The target is V-type ATP synthase subunit F from a Methanomicrobiales archaeon: MKMAVLGDEDLVWGMMLAGIRKARITKGPDDTREALNEWLRSPEIGVILLAGYAADQVRPFLSTVRKSRRLYPLIIEIRDESRRESNQSDPVGSERMGGTHGEGSHG

The starting binder is a nanobody, numbered sequentially along its chain: QVQLQESGGGLVQAGGSLRLSCAASERTSYIIGRGWFRQAPGREREFLAQIKRKTGATYYAESVKDRTTISRDNAKNTVYLEMNNLNADDTGIYFCAALFMPSGRNKELYLYWGQGTQVTVSS

Predicted structure:
């Protein structure tokens, strides 16, 4: 069984670095439903990690899925404490390029 | 297909520094993030640093953040890794990675890897 992740760029990047090989960035509720429908039909996927904001956009759809007697996949909502970090920290060289964002969060 | 070319590896004295470059063949609009990793023989590939394409935000592995800098030159479609105060544990193959968003019907992302460049730290 494989894991898949659906959410924003930050979540997807972090999960793919942790070894998840199926990932999509969602642009809105239609996109989220499309991805979920595709993965619900995939017998190889046992777990879908879903960003909380994306789950909120498709709550009725998720309610329908969770009421079904599906064995797979398990849909786990991941709390999105903040959207995207705005990175203003300066690395060596005093540019606006470097950042404190994500520092020490995970790796 | 994204092609990533690392350069700047080689033999470095303990206490010295490395400066690696990673040039990408694709336009930056298709590459949404880049990172640096390394792998010592017999060990798993270890994350070092990443930089997001749109914002320039950076993130570092805690074990190296005090001596490591990732930076970019968008005009050259290139990211750099600098690491100071090297020791024998820094020996390994250093890989550049890119998170690629393909165009067309397939919306699944890909994590592409460069070929790697050897860094060897001698005492």
């Amino acid at each position: 069984m494989k894991m898949a992740v659906l959410g924003d760029e930050d979540l997807v990047w972090g999960m793919m670095l942790a070894g998840i090989r199926k990932a999509r960035i969602t642009k809105g509720p239609d996109d989220t439903r499309e991805a979920l429908n595709e993965w619900l039909r995939s017998p190889e996927i046992g777990v879908i990690l879903l960003a909380g904001y994306a789950a909120d956009q498709v709550r009725p759809f998720l309610s329908t899925v969770r009421k079904s007697r599906r064995l797979y996949p398990l849909i786990i909502e991941i709390r999105d404490e903040s959207r995207r970090e705005s990175n203003q920290s300066d690395p060596v060289g005093s540019e606006r390029m470097g950042g404190t964002h994500g520092e020490g969060s995970h790796g | 297909q994204v092609q990533l070319q690392e350069s700047g590896g080689g033999l470095v004295q303990a206490g010295g520094s490395l400066r690696l470059s990673c040039a990408a063949s694709e336009r930056t609009s298709y590459i949404i993030g880049r990172g640096w990793f390394r792998q010592a023989p017999g060990r798993e590939r270890e994350f070092l640093a990443q930089i997001k394409r749109k914002t320039g935000a950076t993130y570092y592995a805690e074990s190296v953040k005090d001596r490591t800098t990732i930076s970019r030159d968008n005009a050259k479609n290139t990211v750099y890794l600098e690491m100071n105060n090297l020791n024998a544990d820094d020996t390994g193959i250093y890989f550049c990675a890119a998170l690629f968003m393909p165009s067309g019907r397939n919306k699944e992302l890909y994590l592409y890897w460069g070929q790697g460049t050897q860094v060897t730290v001698s005492s």

All structures and outcomes here are computed, and none has been tested at the bench.

What happens when the binder takes I32F, K52H, Y59P and L99G together? In CDR1, I32 rests on target E9. In CDR2, K52 forms a salt bridge with target D10 and Y59 grazes the target's tail, while L99 in CDR3 lies against target W13 and M16. The candidate ranks lower, with no reliable pose. Losing a positive charge and a hydrophobic side chain could both hurt.

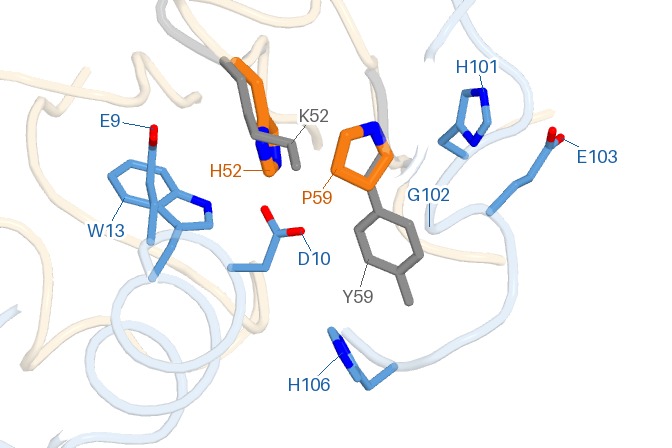
Y59P and K52H, overlaid on the earlier pose near target E9, D10 and W13, with old side chains gray, new ones orange and target residues blue. Throughout, dashed lines are the polar contacts of just the one model drawn; only those that persist from model to model count as bonds in the text.

How does CDR3 respond to L99F, E108K, L109V and Y110K? L99 covers target W13 and M16, and Y110 brushes M16. E108 pairs with target K22 and hydrogen-bonds to W39, while L109 touches target V12 and I25 and bonds to A23, backbone to backbone. Predicted affinity decreases, and the binder's placement becomes uncertain. One suspect is E108K, which would put a positive charge beside target K22 and R24.

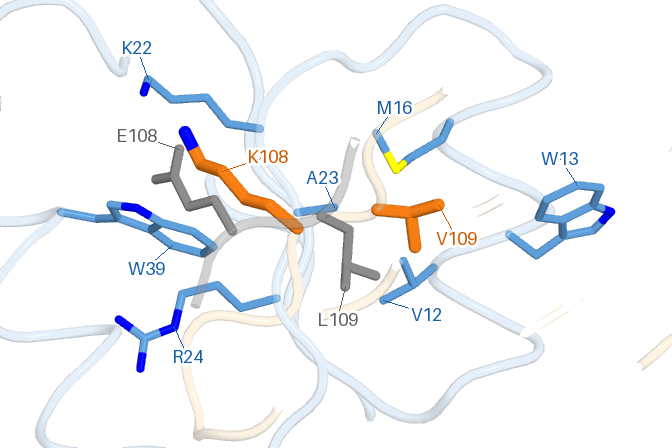
E108K and L109V, overlaid on the earlier pose near target V12, K22, A23 and R24.

What about A57S with K107G? Binder A57, in CDR2, has no lasting contact. K107, in CDR3, forms salt bridges with target D31 and E34 while lying against the like-charged R24. This pair is predicted to bind worse and yields no dependable complex, plausibly because glycine offers the acidic residues no partner.

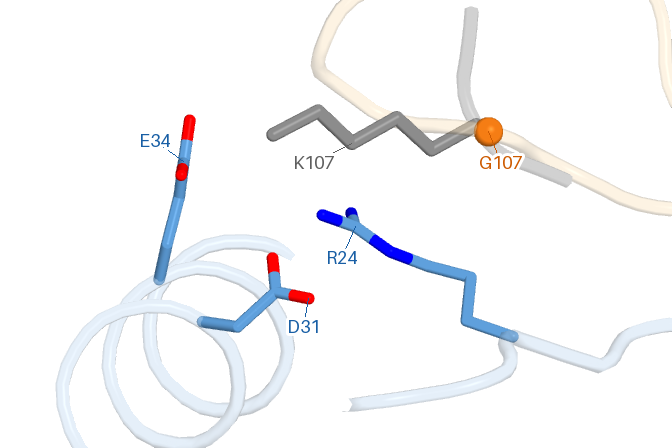
K107G beside target R24, D31 and E34.

And if the same positions become tyrosines, with A57Y and K107Y? These replace the uninvolved alanine and the lysine paired with target D31 and E34. Predicted binding is reduced, and no clear pose emerges. Tyrosine can pack and hydrogen-bond, but it lacks the charge that probably suits this patch.

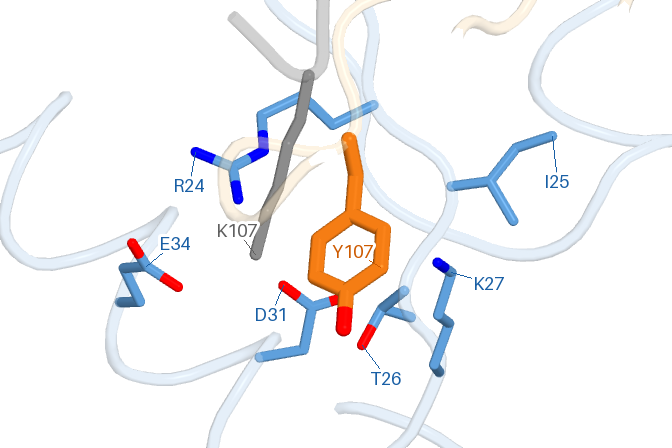
K107Y, overlaid on the earlier pose near target R24, K27, D31 and E34.

How does K107Y fare alongside I32H, A57S and Y59H? Besides the salt-bridging lysine and the free A57, this changes the binder's contact with target E9 and its light touch on tail residues G104 and S105. The candidate is inferior by the score. With no trustworthy pose, the missing charge is only one possible cause.

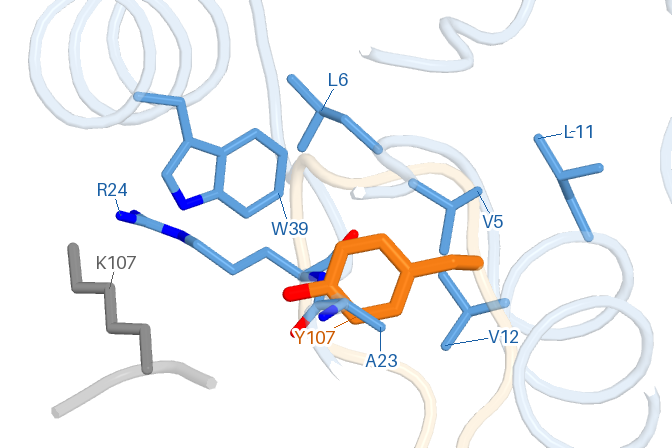
K107Y, overlaid on the earlier pose near target V12, A23, R24 and W39.

What if K107Y is paired with A98Y? Binder A98, early in CDR3, only skims target W13, while K107 reaches the acidic pair. The result ranks lower and cannot be placed with confidence. A ring at binder position 98 might crowd the loop's base, adding to the lost salt bridges.

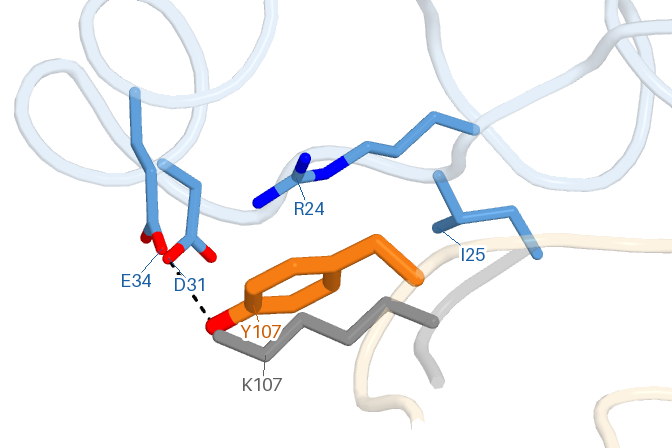
K107Y beside target R24, I25, D31 and E34.

Where do K54R and K107G lead? Binder K54, in CDR2, holds no steady contact, unlike K107 at target D31 and E34. Predicted affinity falls, and the pose is unresolved. Since K54R is conservative, suspicion rests on losing K107, though no candidate changes it alone.

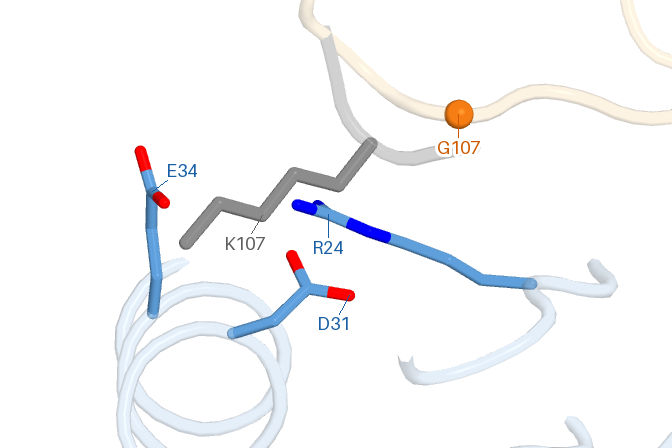
K107G with target R24, D31 and E34.

What do Q50V and L109W do? Binder Q50, in CDR2, both hydrogen-bonds to and rests on target W13, and L109 sits against target V12 and I25. Predicted binding worsens, with no convincing arrangement of the chains. Valine cannot make the side-chain hydrogen bond, and tryptophan may be too large where the backbone approaches target A23.

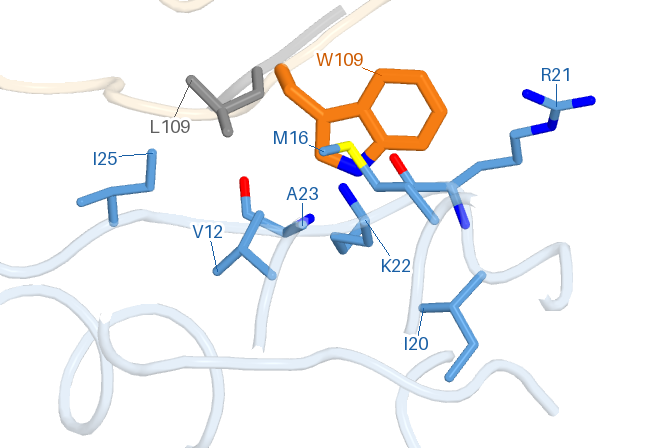
L109W among target V12, M16, A23 and I25.

How about I32L, R34Y, T58I and L109R? In CDR1, I32 touches target E9 and R34 grazes W13. Binder T58 has no regular partner, and L109 lies on target V12 and I25. This candidate ranks below the running best, still the starting design, and finds no settled pose. Arginine at 109 would bring charge into a greasy spot near target K22 and R24, which may be part of the cost.

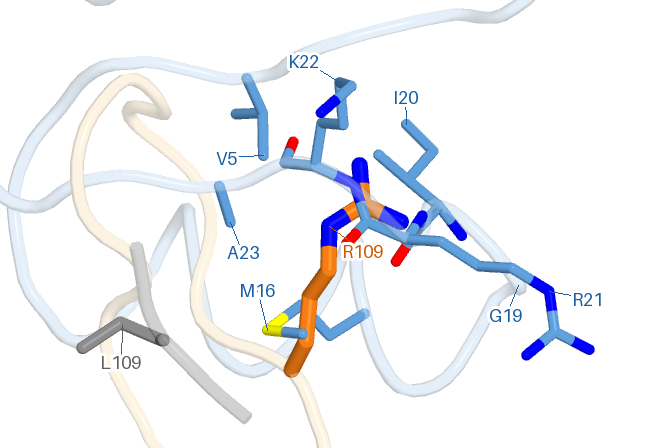
L109R, overlaid on the earlier pose near target M16, R21, K22 and A23.

What is the effect of I51L with L99E? Binder I51, in CDR2, stays off the target, whereas L99 packs against target W13 and M16. Predicted affinity goes down, and the complex is poorly defined. Burying a carboxylate against nonpolar side chains is the likelier problem.

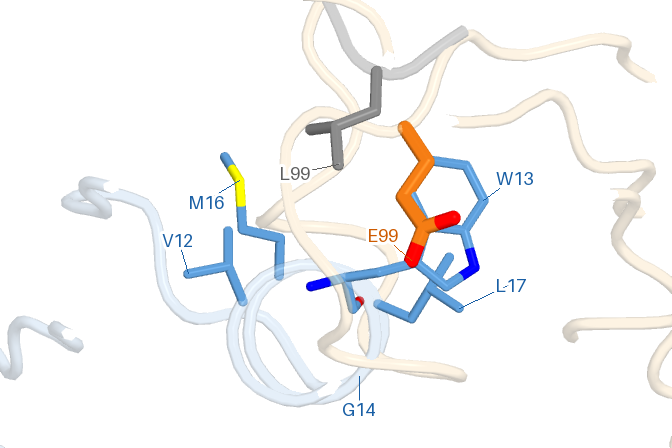
L99E, overlaid on the earlier pose near target V12, W13, M16 and L17.

What follows from Y59L and L111F? Binder Y59 barely reaches target G104 and S105, while L111, in CDR3, contacts target W13, M16 and L17. Predicted binding is essentially unchanged, so the running best stays. The pose shifts, L59 has no steady partner, and F111 keeps W13 and M16 but loses L17. That surface seems to accept either hydrophobic residue.

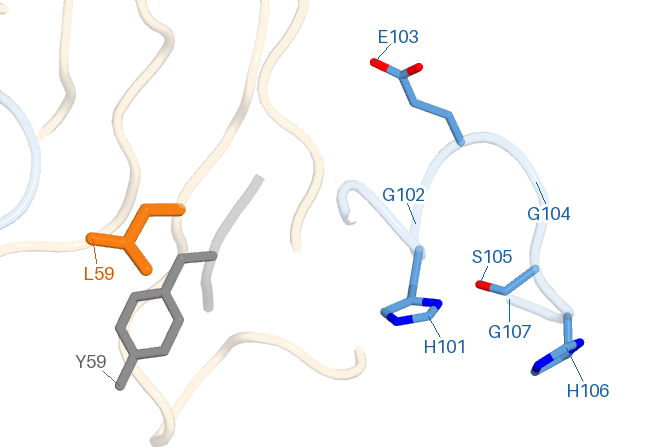
Y59L beside the target's tail, H101 to G107.

How do G56S and L99F compare? Binder G56, in CDR2, makes no consistent contact, and L99 sits on target W13 and M16. The pair is inferior by the score, and its pose is unreliable. Phenylalanine keeps the hydrophobic character, so shape may matter here, although replacing glycine could also strain CDR2.

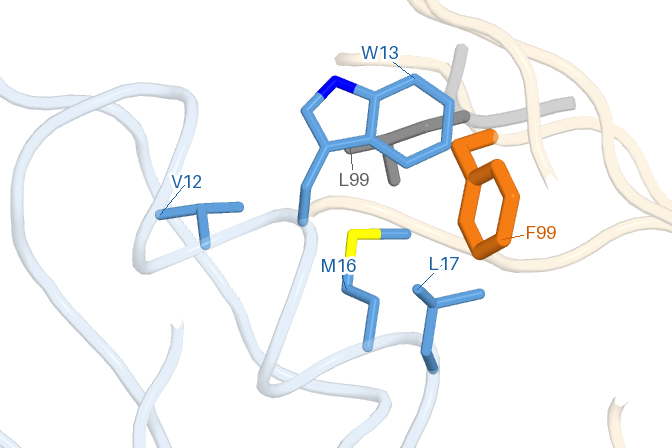
L99F beside target V12, W13, M16 and L17.

What happens with I32E and G33I in CDR1? Binder I32 lies against target E9, and G33 hardly touches W13. Predicted affinity increases greatly, and this becomes the running best. In a shifted pose, I33 packs against both E9 and W13. Binder F37 gains target W13, L109 gains R24 and W113 gains L17, while F47 leaves L17 and E108 loses its hydrogen bond to W39. Because E32 sits near the like-charged E9, the added nonpolar surface of I33 is the more plausible benefit, though neither edit is tried alone.

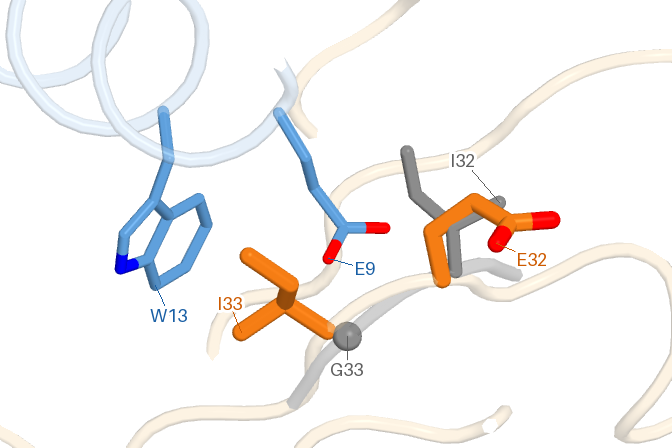
G33I and I32E beside target E9 and W13, with the old binder overlaid on the new pose.

On this background, what do K52P and L99V do? Binder K52 still pairs with target D10, and L99 now rests on W13 alone. The candidate ranks far lower and lacks a credible pose. Proline removes the charge and may distort CDR2, while valine has less reach than leucine.

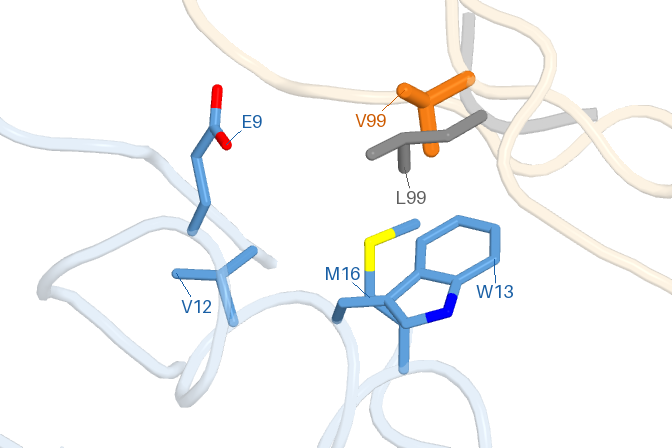
L99V near target E9, V12, W13 and M16.

What about Q50Y, A98W, L99Y and K107D? Binder Q50, A98 and L99 all border target W13, with A98 only just in reach, and K107 pairs with target D31 and E34. Predicted binding is sharply reduced, leaving the docking uncertain. The large rings probably crowd W13, and aspartate would face other acids.

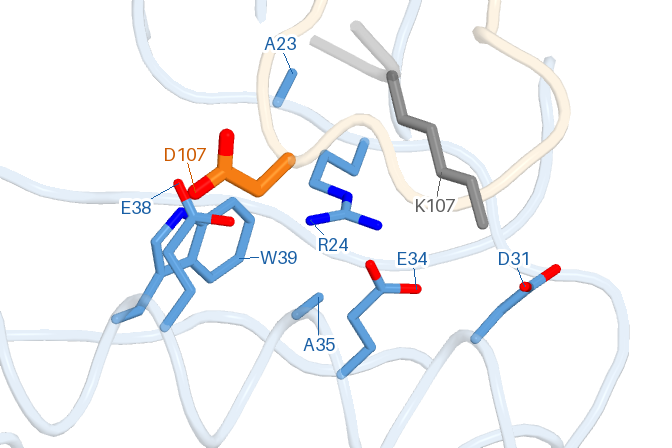
K107D, overlaid on the earlier pose near target R24, D31, E34 and E38.

How does K52H combine with Y59L? Binder K52 bridges to target D10, and Y59 now hydrogen-bonds to the backbone of target D90 and leans on P91 and V92. The pair is predicted to bind much worse, with no firm pose. Histidine is mostly uncharged, so the salt bridge would likely go. Y59L was tolerated earlier, but the tyrosine has more contacts to lose here, so either edit could be responsible.

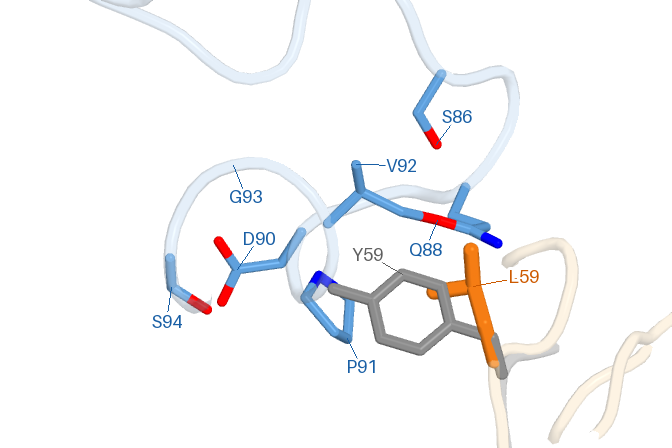
Y59L, overlaid on the earlier pose near target D90, P91 and V92.

What comes of A57T and M101R? Binder A57 has no stable contact, and M101, in CDR3, only brushes target I25. Predicted binding is improved, and both edits join the running best. The pose moves, but neither new residue holds a steady contact, so the contacts do not explain the gain.

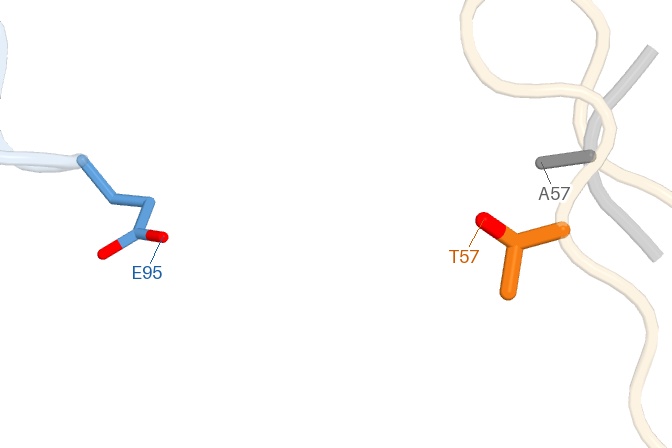
A57T near target E95.

What happens with E32S, N106G, L109A and Y110A? Binder E32 sits near the like-charged target E9. In CDR3, N106 has no steady partner and Y110 skims target M16, while L109 touches target V12, R24 and I25 and makes the backbone bond to A23. This candidate ranks higher and becomes the running best.

As the pose shifts, S32 loses contact, G106 grazes target R24 and D31, and A110 still skims M16. A109 keeps the backbone bond and packs against A23 and I25. Binder R34 gains salt bridges with target E9 and D10 and settles on W13, while binder I33, F37 and Q50 stop packing there. Removing the acid at 32 may free R34 to make those pairs, and smaller side chains may help CDR3 fit, but their shares cannot be separated.

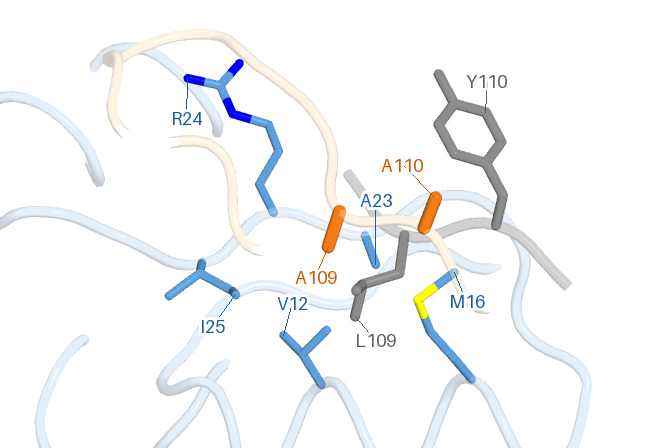
L109A and Y110A beside target V12, M16, A23, R24 and I25.

That design is the overall best, ranking far above the start with a confidently predicted interface. It carries I32S, G33I, A57T, M101R, N106G, L109A and Y110A: QVQLQESGGGLVQAGGSLRLSCAASERTSYISIRGWFRQAPGREREFLAQIKRKTGTTYYAESVKDRTTISRDNAKNTVYLEMNNLNADDTGIYFCAALFRPSGRGKEAALYWGQGTQVTVSS

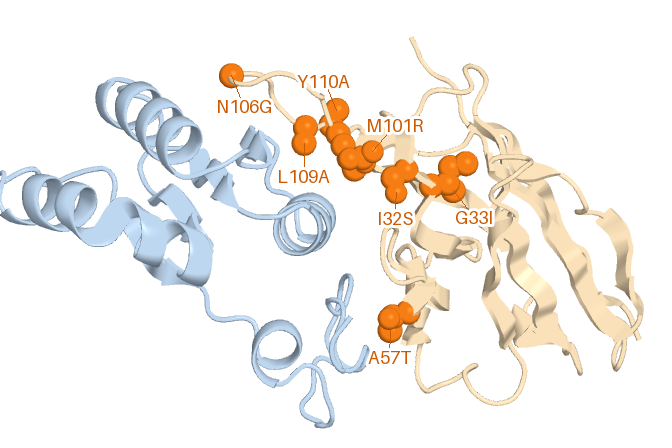
The final complex, with the target pale blue, the binder pale orange and side chains that differ from the start as orange spheres.

The predictions favor a binder that covers the target's hydrophobic helix face at W13, M16 and L17. Binder L99 and L111 do this with help from A97 and the framework's F37 and W113, while Q50 hydrogen-bonds to W13. Leucine looks safest at 99, since every candidate replacing it ranks lower, though always with other edits present. Position 111 appears to tolerate phenylalanine.

Around that patch, the predictions favor complementary charges. Target E9 and D10 suit basic residues: binder R34 pairs with both, R53 pairs with E9, and K52 lies against D10. Target D31 and E34 also suit a positive partner, first binder K107 and, in the final design, R105. Target K22 pairs with the acidic E108. Along the target's strand, binder position 109 makes a backbone hydrogen bond to A23, for which alanine is enough, and R101 ends up against target I25.

The predictions argue against stripping or reversing these charges, crowding target W13 with several large rings, or putting a bulky or charged side chain at binder position 109. Because every candidate combines edits, these are patterns across designs rather than proven effects of single residues.